# Antibody mutations against S-adenosylmethionine decarboxylase proenzyme

The target is S-adenosylmethionine decarboxylase proenzyme from the Patescibacteria group: MTGLSSPTIHHYVALVKLKSLDNSPAFIRKAAQKIIKSLALTVVKKTSHLFYPQGVTLAYILSESHLLIHTWPEFNTVHIDLVICSYRGMSEFESSVKSAFSKGNIVSARIKEVNFEK

The starting antibody Fv, with heavy (HC) and light (LC) chains each numbered sequentially: VH: EVQLVESGGGLVQPGGSLRLSCAASGFTLTNAAMNWVRQAPGKGLEWVGEIYSYGGDVTTHYAESVKGRFTISRDDSKNSLYLQMNSLKTEDTAVYYCARNAIVIITNNKPRPSDAPWGQGTTVTVSS VL: DIVMTQTPLSLSVTPGQPASISCKSSQSLLLLDGSSLLNWVLQKPGQSPQRLIYEASNRFSGVPDRFSGSGSGTDFTLKISRVEAEDVGVYYCMQIQSPDTFGQGTKLEIK

Computed backbone of the complex, before any changes:
Amino acid sequence: MTGLSSPTIHHYVALVKLKSLDNSPAFIRKAAQKIIKSLALTVVKKTSHLFYPQGVTLAYILSESHLLIHTWPEFNTVHIDLVICSYRGMSEFESSVKSAFSKGNIVSARIKEVNFEK
Amino acid sequence: EVQLVESGGGLVQPGGSLRLSCAASGFTLTNAAMNWVRQAPGKGLEWVGEIYSYGGDVTTHYAESVKGRFTISRDDSKNSLYLQMNSLKTEDTAVYYCARNAIVIITNNKPRPSDAPWGQGTTVTVSS
Amino acid sequence: DIVMTQTPLSLSVTPGQPASISCKSSQSLLLLDGSSLLNWVLQKPGQSPQRLIYEASNRFSGVPDRFSGSGSGTDFTLKISRVEAEDVGVYYCMQIQSPDTFGQGTKLEIK
């Protein structure tokens, strides 16, 4: 954003069902890195948490907000939440999600942009 | 246009072998999950097996009734899927279909299901 | 393997009347968002199967709106509000987790 205009928030969420989910933290980190690279995001901090009995959460603080990834291996499902202030389009986000998980491994995906419009 | 065309069916004796082909057009097989499905005369649809990419590797799964006897493969340069059938039994007599799995993407509540064609089928008859 | 059980196995319907087909899975097909990973497929006489419904209740492109799917988890229903002559064939429910499995099929005929 240049000048004195108010910042624009871009908020995307995806719920992705896979045929097979490798729930190892290393694999999920690799998937996150593909999203970060394809969207040219700048990471400031990262952390992770392993849940009982088996979910993984990766959290990335970005220079312009966050990327969160949550897994539910019992459902072969991954949730992705991205908030950024610089523009990335819905099609860019969708493509980054598809590249992070092999296209032949995706069964379904629900992808939404969260808007606060009136 | 997305299409699948099977070929290679025929008459074969029990214990014999046969290779079915499925030529794909309008999409790249390496980016899809593909299935073989069969239908015995007068019977319902029976899943035979699948092939898809996972973690950079090719993954296959088979129905218990064909495991160890049938092998699914693909040739990326020809964009073709294969079913190698060995040690054939009379119970393997069927029309064999290849099919692409539907991948369902719903963007802002607008569904965009991928084209998920079935081929026309090729007939395999196993009898003496 | 997930067993898919259809009832009835055969239907004979007067044109213009409704038809209903049930499908039960041996395991839950529920997705995390509350939808279910269940498809319906039709095979018309002498033809390859064609897809009708995905995720239990959504029509594929080109499928007439007289076809509707409902249900969740383990219990699913396909309904045809007004059966037409072109609707004859065998209807299959199908789950697409690996390995994929089909119901036994329900043959729909016009009486």

All structures and binding effects here are predicted, not measured.

## Step 1: tyrosine in place of HC Asn31

If this mutation is made, the binder is predicted to bind far worse. In CDR-H1, HC Asn31 rests against the target's Lys103. With tyrosine, the complex cannot be modelled reliably, so crowding by the ring is only a guess. The starting design remains the running best.

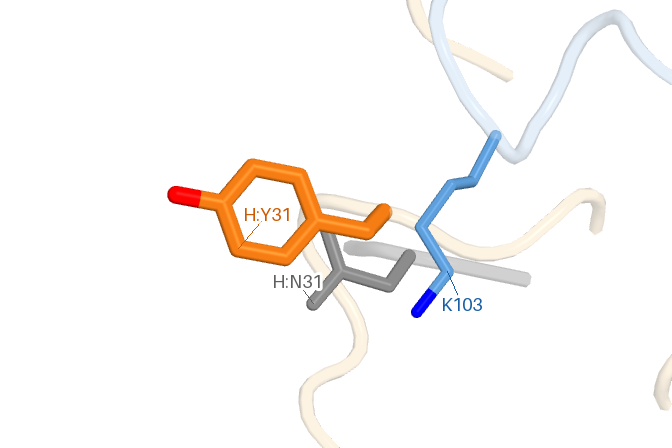
HC Asn31 (gray) and its tyrosine replacement (orange), with target Lys103 (blue). Only one of the repeated predictions is pictured each time, with dashes for its possible hydrogen bonds; some don't hold up in repeat predictions, and the text doesn't count them.

## Step 2: aspartate in place of HC Glu50

Predicted affinity following this mutation turns out essentially unchanged. Either acid forms a salt bridge from CDR-H2 to the target's Lys19, whose flexible side chain probably accommodates the shorter partner. Glutamate stays.

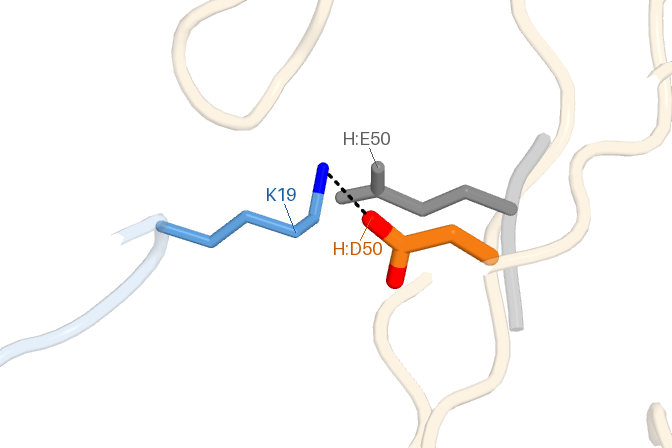
Aspartate in place of HC Glu50, with target Lys19.

## Step 3: aspartate in place of HC Gly55

Relative to the running best, this mutation seems to favor complex formation in the model. The CDR-H2 glycine only grazes the target's Ser102. Aspartate hydrogen-bonds to that serine through its own backbone and forms salt bridges with target Lys30 and Lys34, suggesting that an acid suits this positive patch. Elsewhere, LC Asp100 gains a salt bridge to target Lys19. The mutation is carried forward.

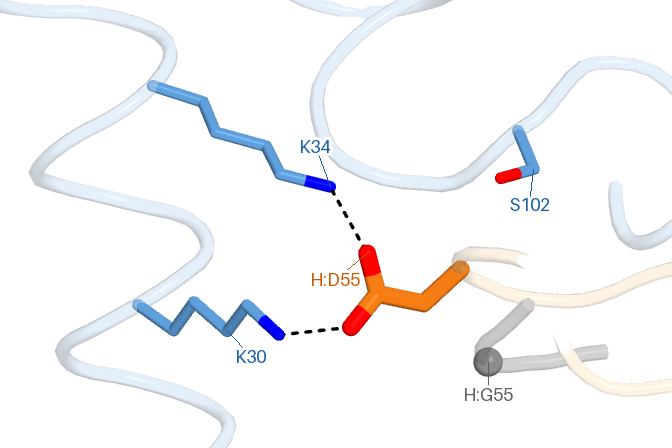
Aspartate in place of HC Gly55, with target Lys30, Lys34 and Ser102.

## Step 4: glycine in place of HC Asn108

Carrying glycine here in CDR-H3, the binder is expected to attach less firmly. Backbone pairing with the target's Ile111 survives, but the asparagine's hydrogen bond to the backbone of target Glu113 disappears. Glycine may also loosen the loop. Asparagine stays.

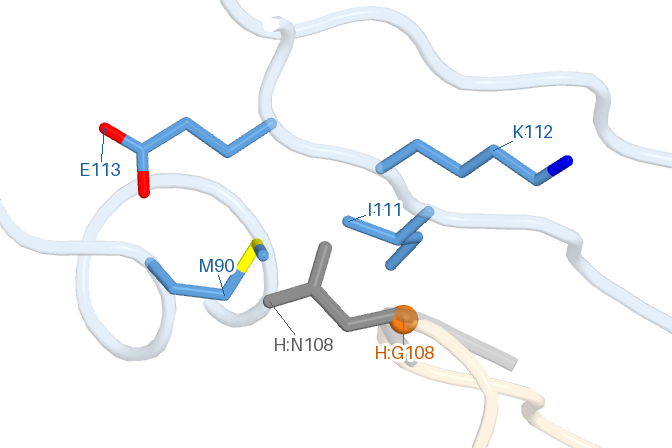
Glycine in place of HC Asn108, with target Ile111, Lys112 and Glu113.

## Step 5: isoleucine in place of HC Thr107

If this mutation is made, the binder is predicted to bind far better. The CDR-H3 threonine touches Met90 and hydrogen-bonds to Glu94, both on a target helix. Isoleucine gives up that bond, keeps Met90 and reaches Ile111 on a target strand. Filling the hydrophobic space between helix and strand apparently outweighs the polar contact. Isoleucine joins the running best.

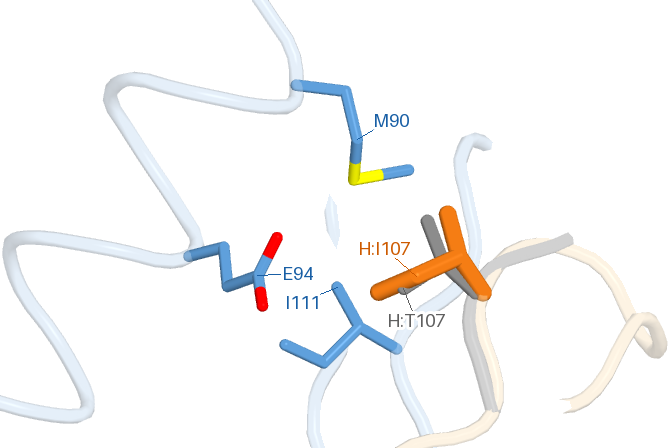
Isoleucine in place of HC Thr107, with target Met90, Glu94 and Ile111.

## Step 6: valine in place of HC Ile106

Computed affinity following this CDR-H3 mutation turns out about the same. Both residues lie against the target's Arg110 and share backbone hydrogen bonds with its Ala109 and Ile111. The salt bridge from LC Asp33 to that arginine drops out at no evident cost. Isoleucine stays.

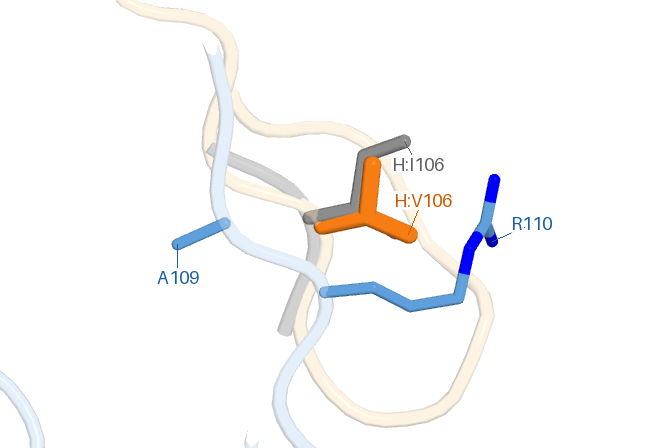
Valine in place of HC Ile106, with target Ala109 and Arg110.

## Step 7: tyrosine in place of LC Asp33

Relative to the running best, this CDR-L1 mutation seems to leave modelled complex formation unaffected. Tyrosine keeps the aspartate's contact with the target's Leu15 but loses the salt bridge to its Arg110, again suggesting that this bridge is dispensable. Aspartate stays.

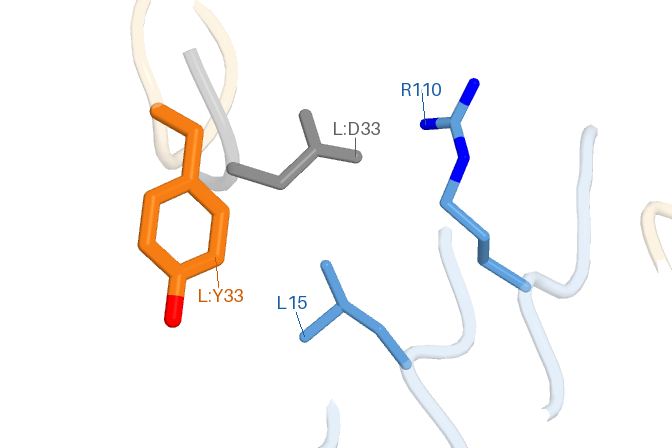
Tyrosine in place of LC Asp33, with target Leu15 and Arg110.

## Step 8: histidine in place of HC Arg112

Carrying histidine here, the binder is expected to attach less firmly. The CDR-H3 arginine forms a salt bridge with the target's Glu94, despite the positive target Lys98 nearby. Histidine, shorter and mostly neutral, makes no lasting contact, and HC Ile107 loses touch with target Ile111. Arginine stays.

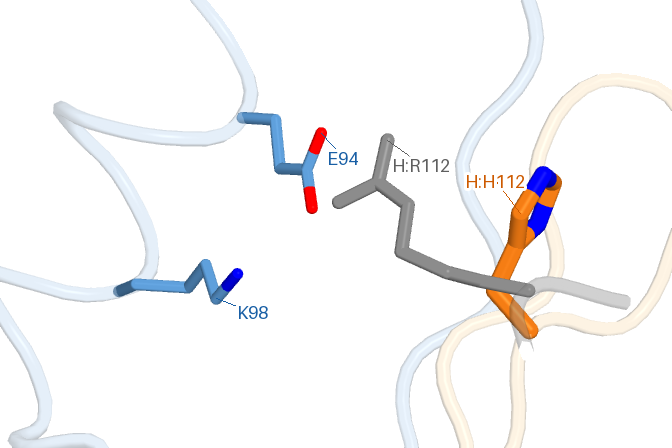
Histidine in place of HC Arg112, with target Glu94 and Lys98.

## Step 9: histidine in place of HC Ala32

If this mutation is made, the binder is predicted to bind about equally well. The CDR-H1 alanine only brushes the target's Gly104, and histidine merely skims that residue and the adjacent Lys103. The extra bulk seems to find no useful partner, and alanine stays.

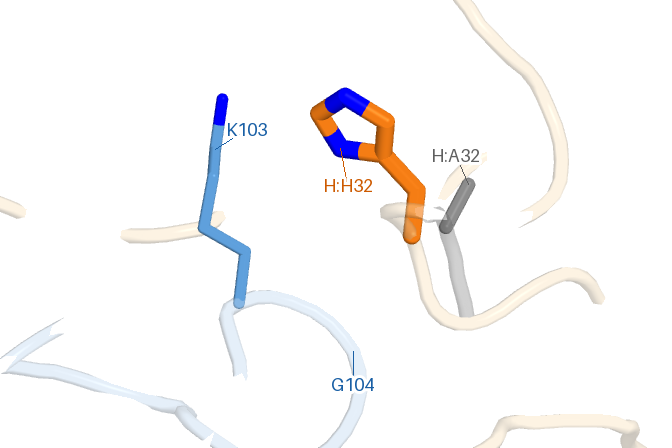
Histidine in place of HC Ala32, with target Lys103 and Gly104.

## Step 10: tyrosine in place of HC Arg112

Predicted affinity following this mutation turns out lower. Tyrosine loses the salt bridge to the target's Glu94 and finds no stable substitute. HC Val104, HC Ile107 and HC Asn109 also lose their respective contacts with target Ser108, Ile111 and Lys112. Together with the histidine result, this suggests that arginine helps hold CDR-H3 in position. It is retained.

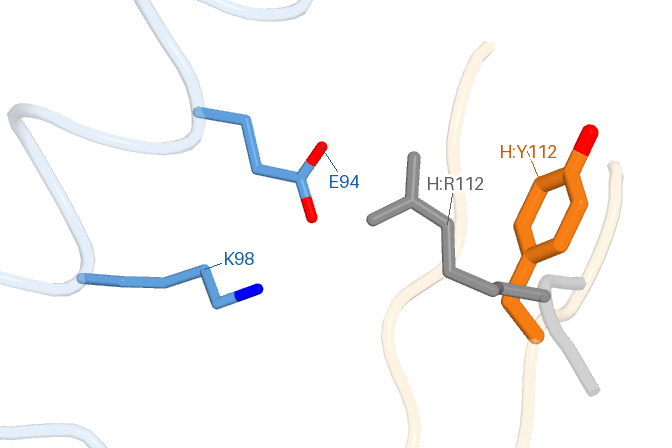
Tyrosine in place of HC Arg112, with target Glu94 and Lys98.

## Step 11: glutamate in place of HC Asn101

Relative to the running best, this mutation seems to make little difference to predicted complex formation. The CDR-H3 asparagine hardly reaches the target's Lys19, whereas glutamate forms a salt bridge with it. That lysine already pairs with HC Glu50, so another acid may add little. Asparagine stays.

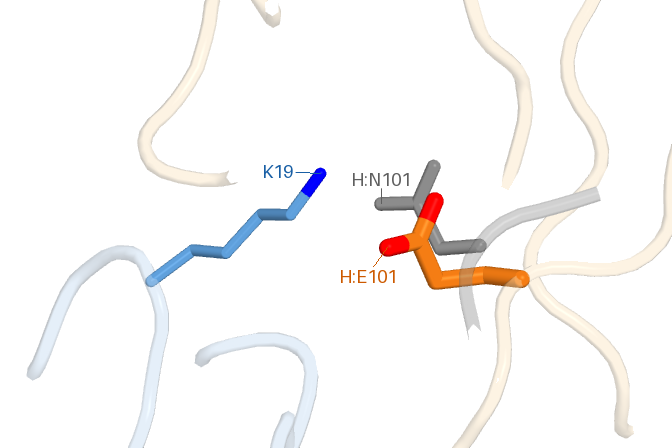
Glutamate in place of HC Asn101, with target Lys19.

## Step 12: leucine in place of HC Ile103

Carrying leucine here in CDR-H3, the binder is expected to attach with similar firmness. Packing on the target shifts from Lys103 and Ile106 to Ile106 and Val107, while HC Asn101 gains a hydrogen bond to target Asn105. The exchange looks even, and isoleucine stays.

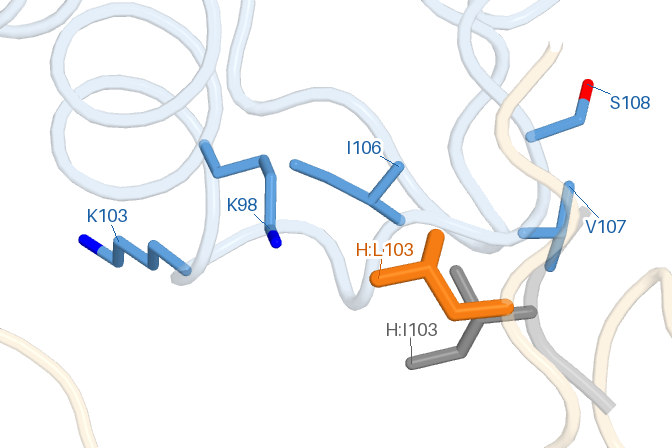
Leucine in place of HC Ile103, with target Lys103, Ile106 and Val107.

## Step 13: tyrosine in place of HC Ile106

If this mutation is made, the binder is predicted to bind about as well as before. Tyrosine preserves the backbone bonds to the target's Ala109 and Ile111 and still leans on its Arg110. Contacts elsewhere come and go, apparently in balance. The backbone seems to matter more here than side-chain size. Isoleucine stays.

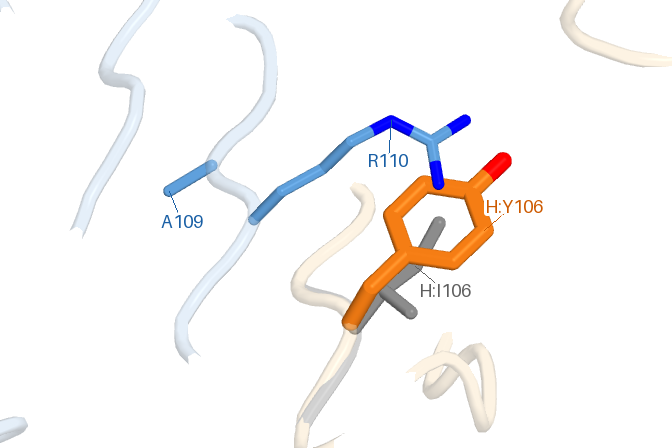
Tyrosine in place of HC Ile106, with target Ala109 and Arg110.

## Step 14: glutamine in place of LC Leu31

Computed affinity following this CDR-L1 mutation turns out higher. Both residues sit against the target's Lys17, though a polar amide may suit that charged neighbor better.

Elsewhere, HC Asn31 and HC Ala33 gain contact with target Lys103 and Lys19, respectively, and HC Tyr52 gains a hydrogen bond to target Ser20. Meanwhile, HC Asp55 loses its salt bridge to target Lys34, and HC Asn109 and LC Glu55 lose hydrogen bonds to target Lys112 and Ser108. These mixed changes do not clearly explain the gain. Glutamine is carried forward.

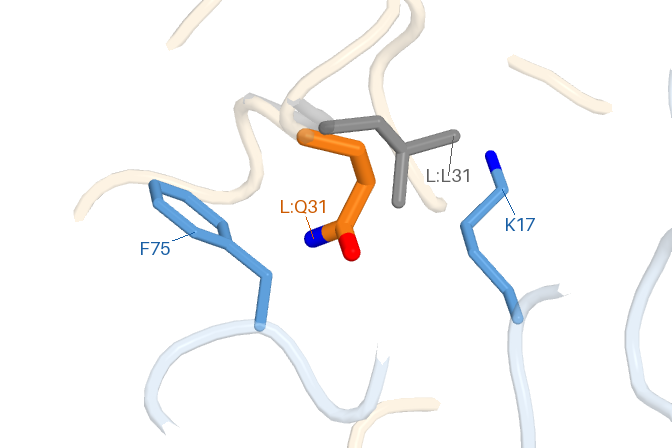
Glutamine in place of LC Leu31, with target Lys17 and Phe75.

## Step 15: valine in place of HC Ile106

Relative to the running best, now containing LC Gln31, valine again seems to leave modelled complex formation unaffected. Contacts with the target's Ala109, Arg110 and Ile111 persist, and HC Asn109 regains its hydrogen bond to target Lys112 without apparent benefit. Isoleucine stays.

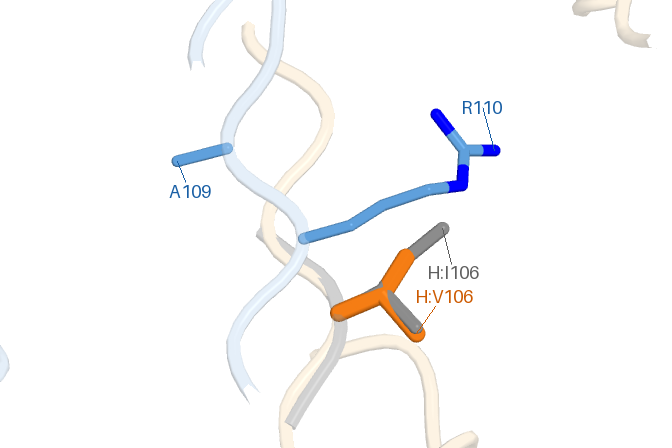
Valine in place of HC Ile106, with target Ala109 and Arg110.

## The resulting design and what the predictions favor

The best design combines aspartate in place of HC Gly55, isoleucine in place of HC Thr107 and glutamine in place of LC Leu31. Its interface is confidently modelled, and it is predicted to bind far better than the start.

Its sequence: VH: EVQLVESGGGLVQPGGSLRLSCAASGFTLTNAAMNWVRQAPGKGLEWVGEIYSYDGDVTTHYAESVKGRFTISRDDSKNSLYLQMNSLKTEDTAVYYCARNAIVIIINNKPRPSDAPWGQGTTVTVSS VL: DIVMTQTPLSLSVTPGQPASISCKSSQSLLQLDGSSLLNWVLQKPGQSPQRLIYEASNRFSGVPDRFSGSGSGTDFTLKISRVEAEDVGVYYCMQIQSPDTFGQGTKLEIK

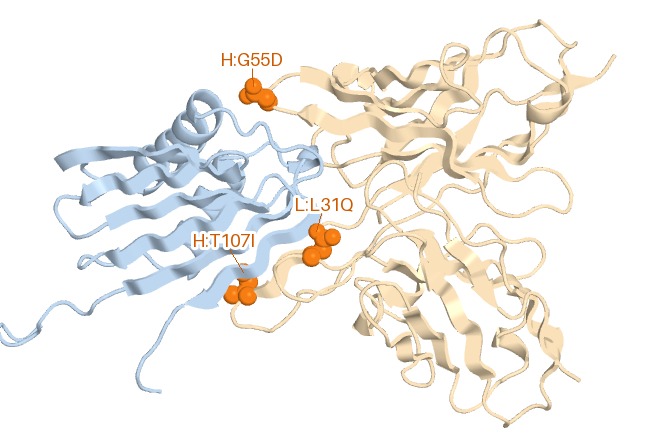
The final complex, with the target pale blue, the binder pale orange and side chains that differ from the start as orange spheres.

The predictions favor a CDR-H3 that pairs with the target strand from Val107 to Ile111 through the backbones of HC Val104, HC Ile106 and HC Asn108. HC position 106 accepts isoleucine, valine or tyrosine, but nearby side chains matter more. HC position 107 prefers hydrophobic isoleucine against target Met90 and Ile111, HC position 108 an asparagine reaching the backbone of target Glu113, and HC position 112 a long, positive arginine facing target Glu94.

Around this core, the predictions favor an acid at HC position 55 near target Lys30, and polar glutamine at LC position 31 beside target Lys17. Either acid at HC position 50 serves target Lys19. LC Leu32 covers the target's Trp72 and Phe75, though no alternative is tested there.

They argue against tyrosine at HC position 31, glycine at HC position 108, and histidine or tyrosine at HC position 112. An extra salt bridge to an already paired lysine brings no predicted gain.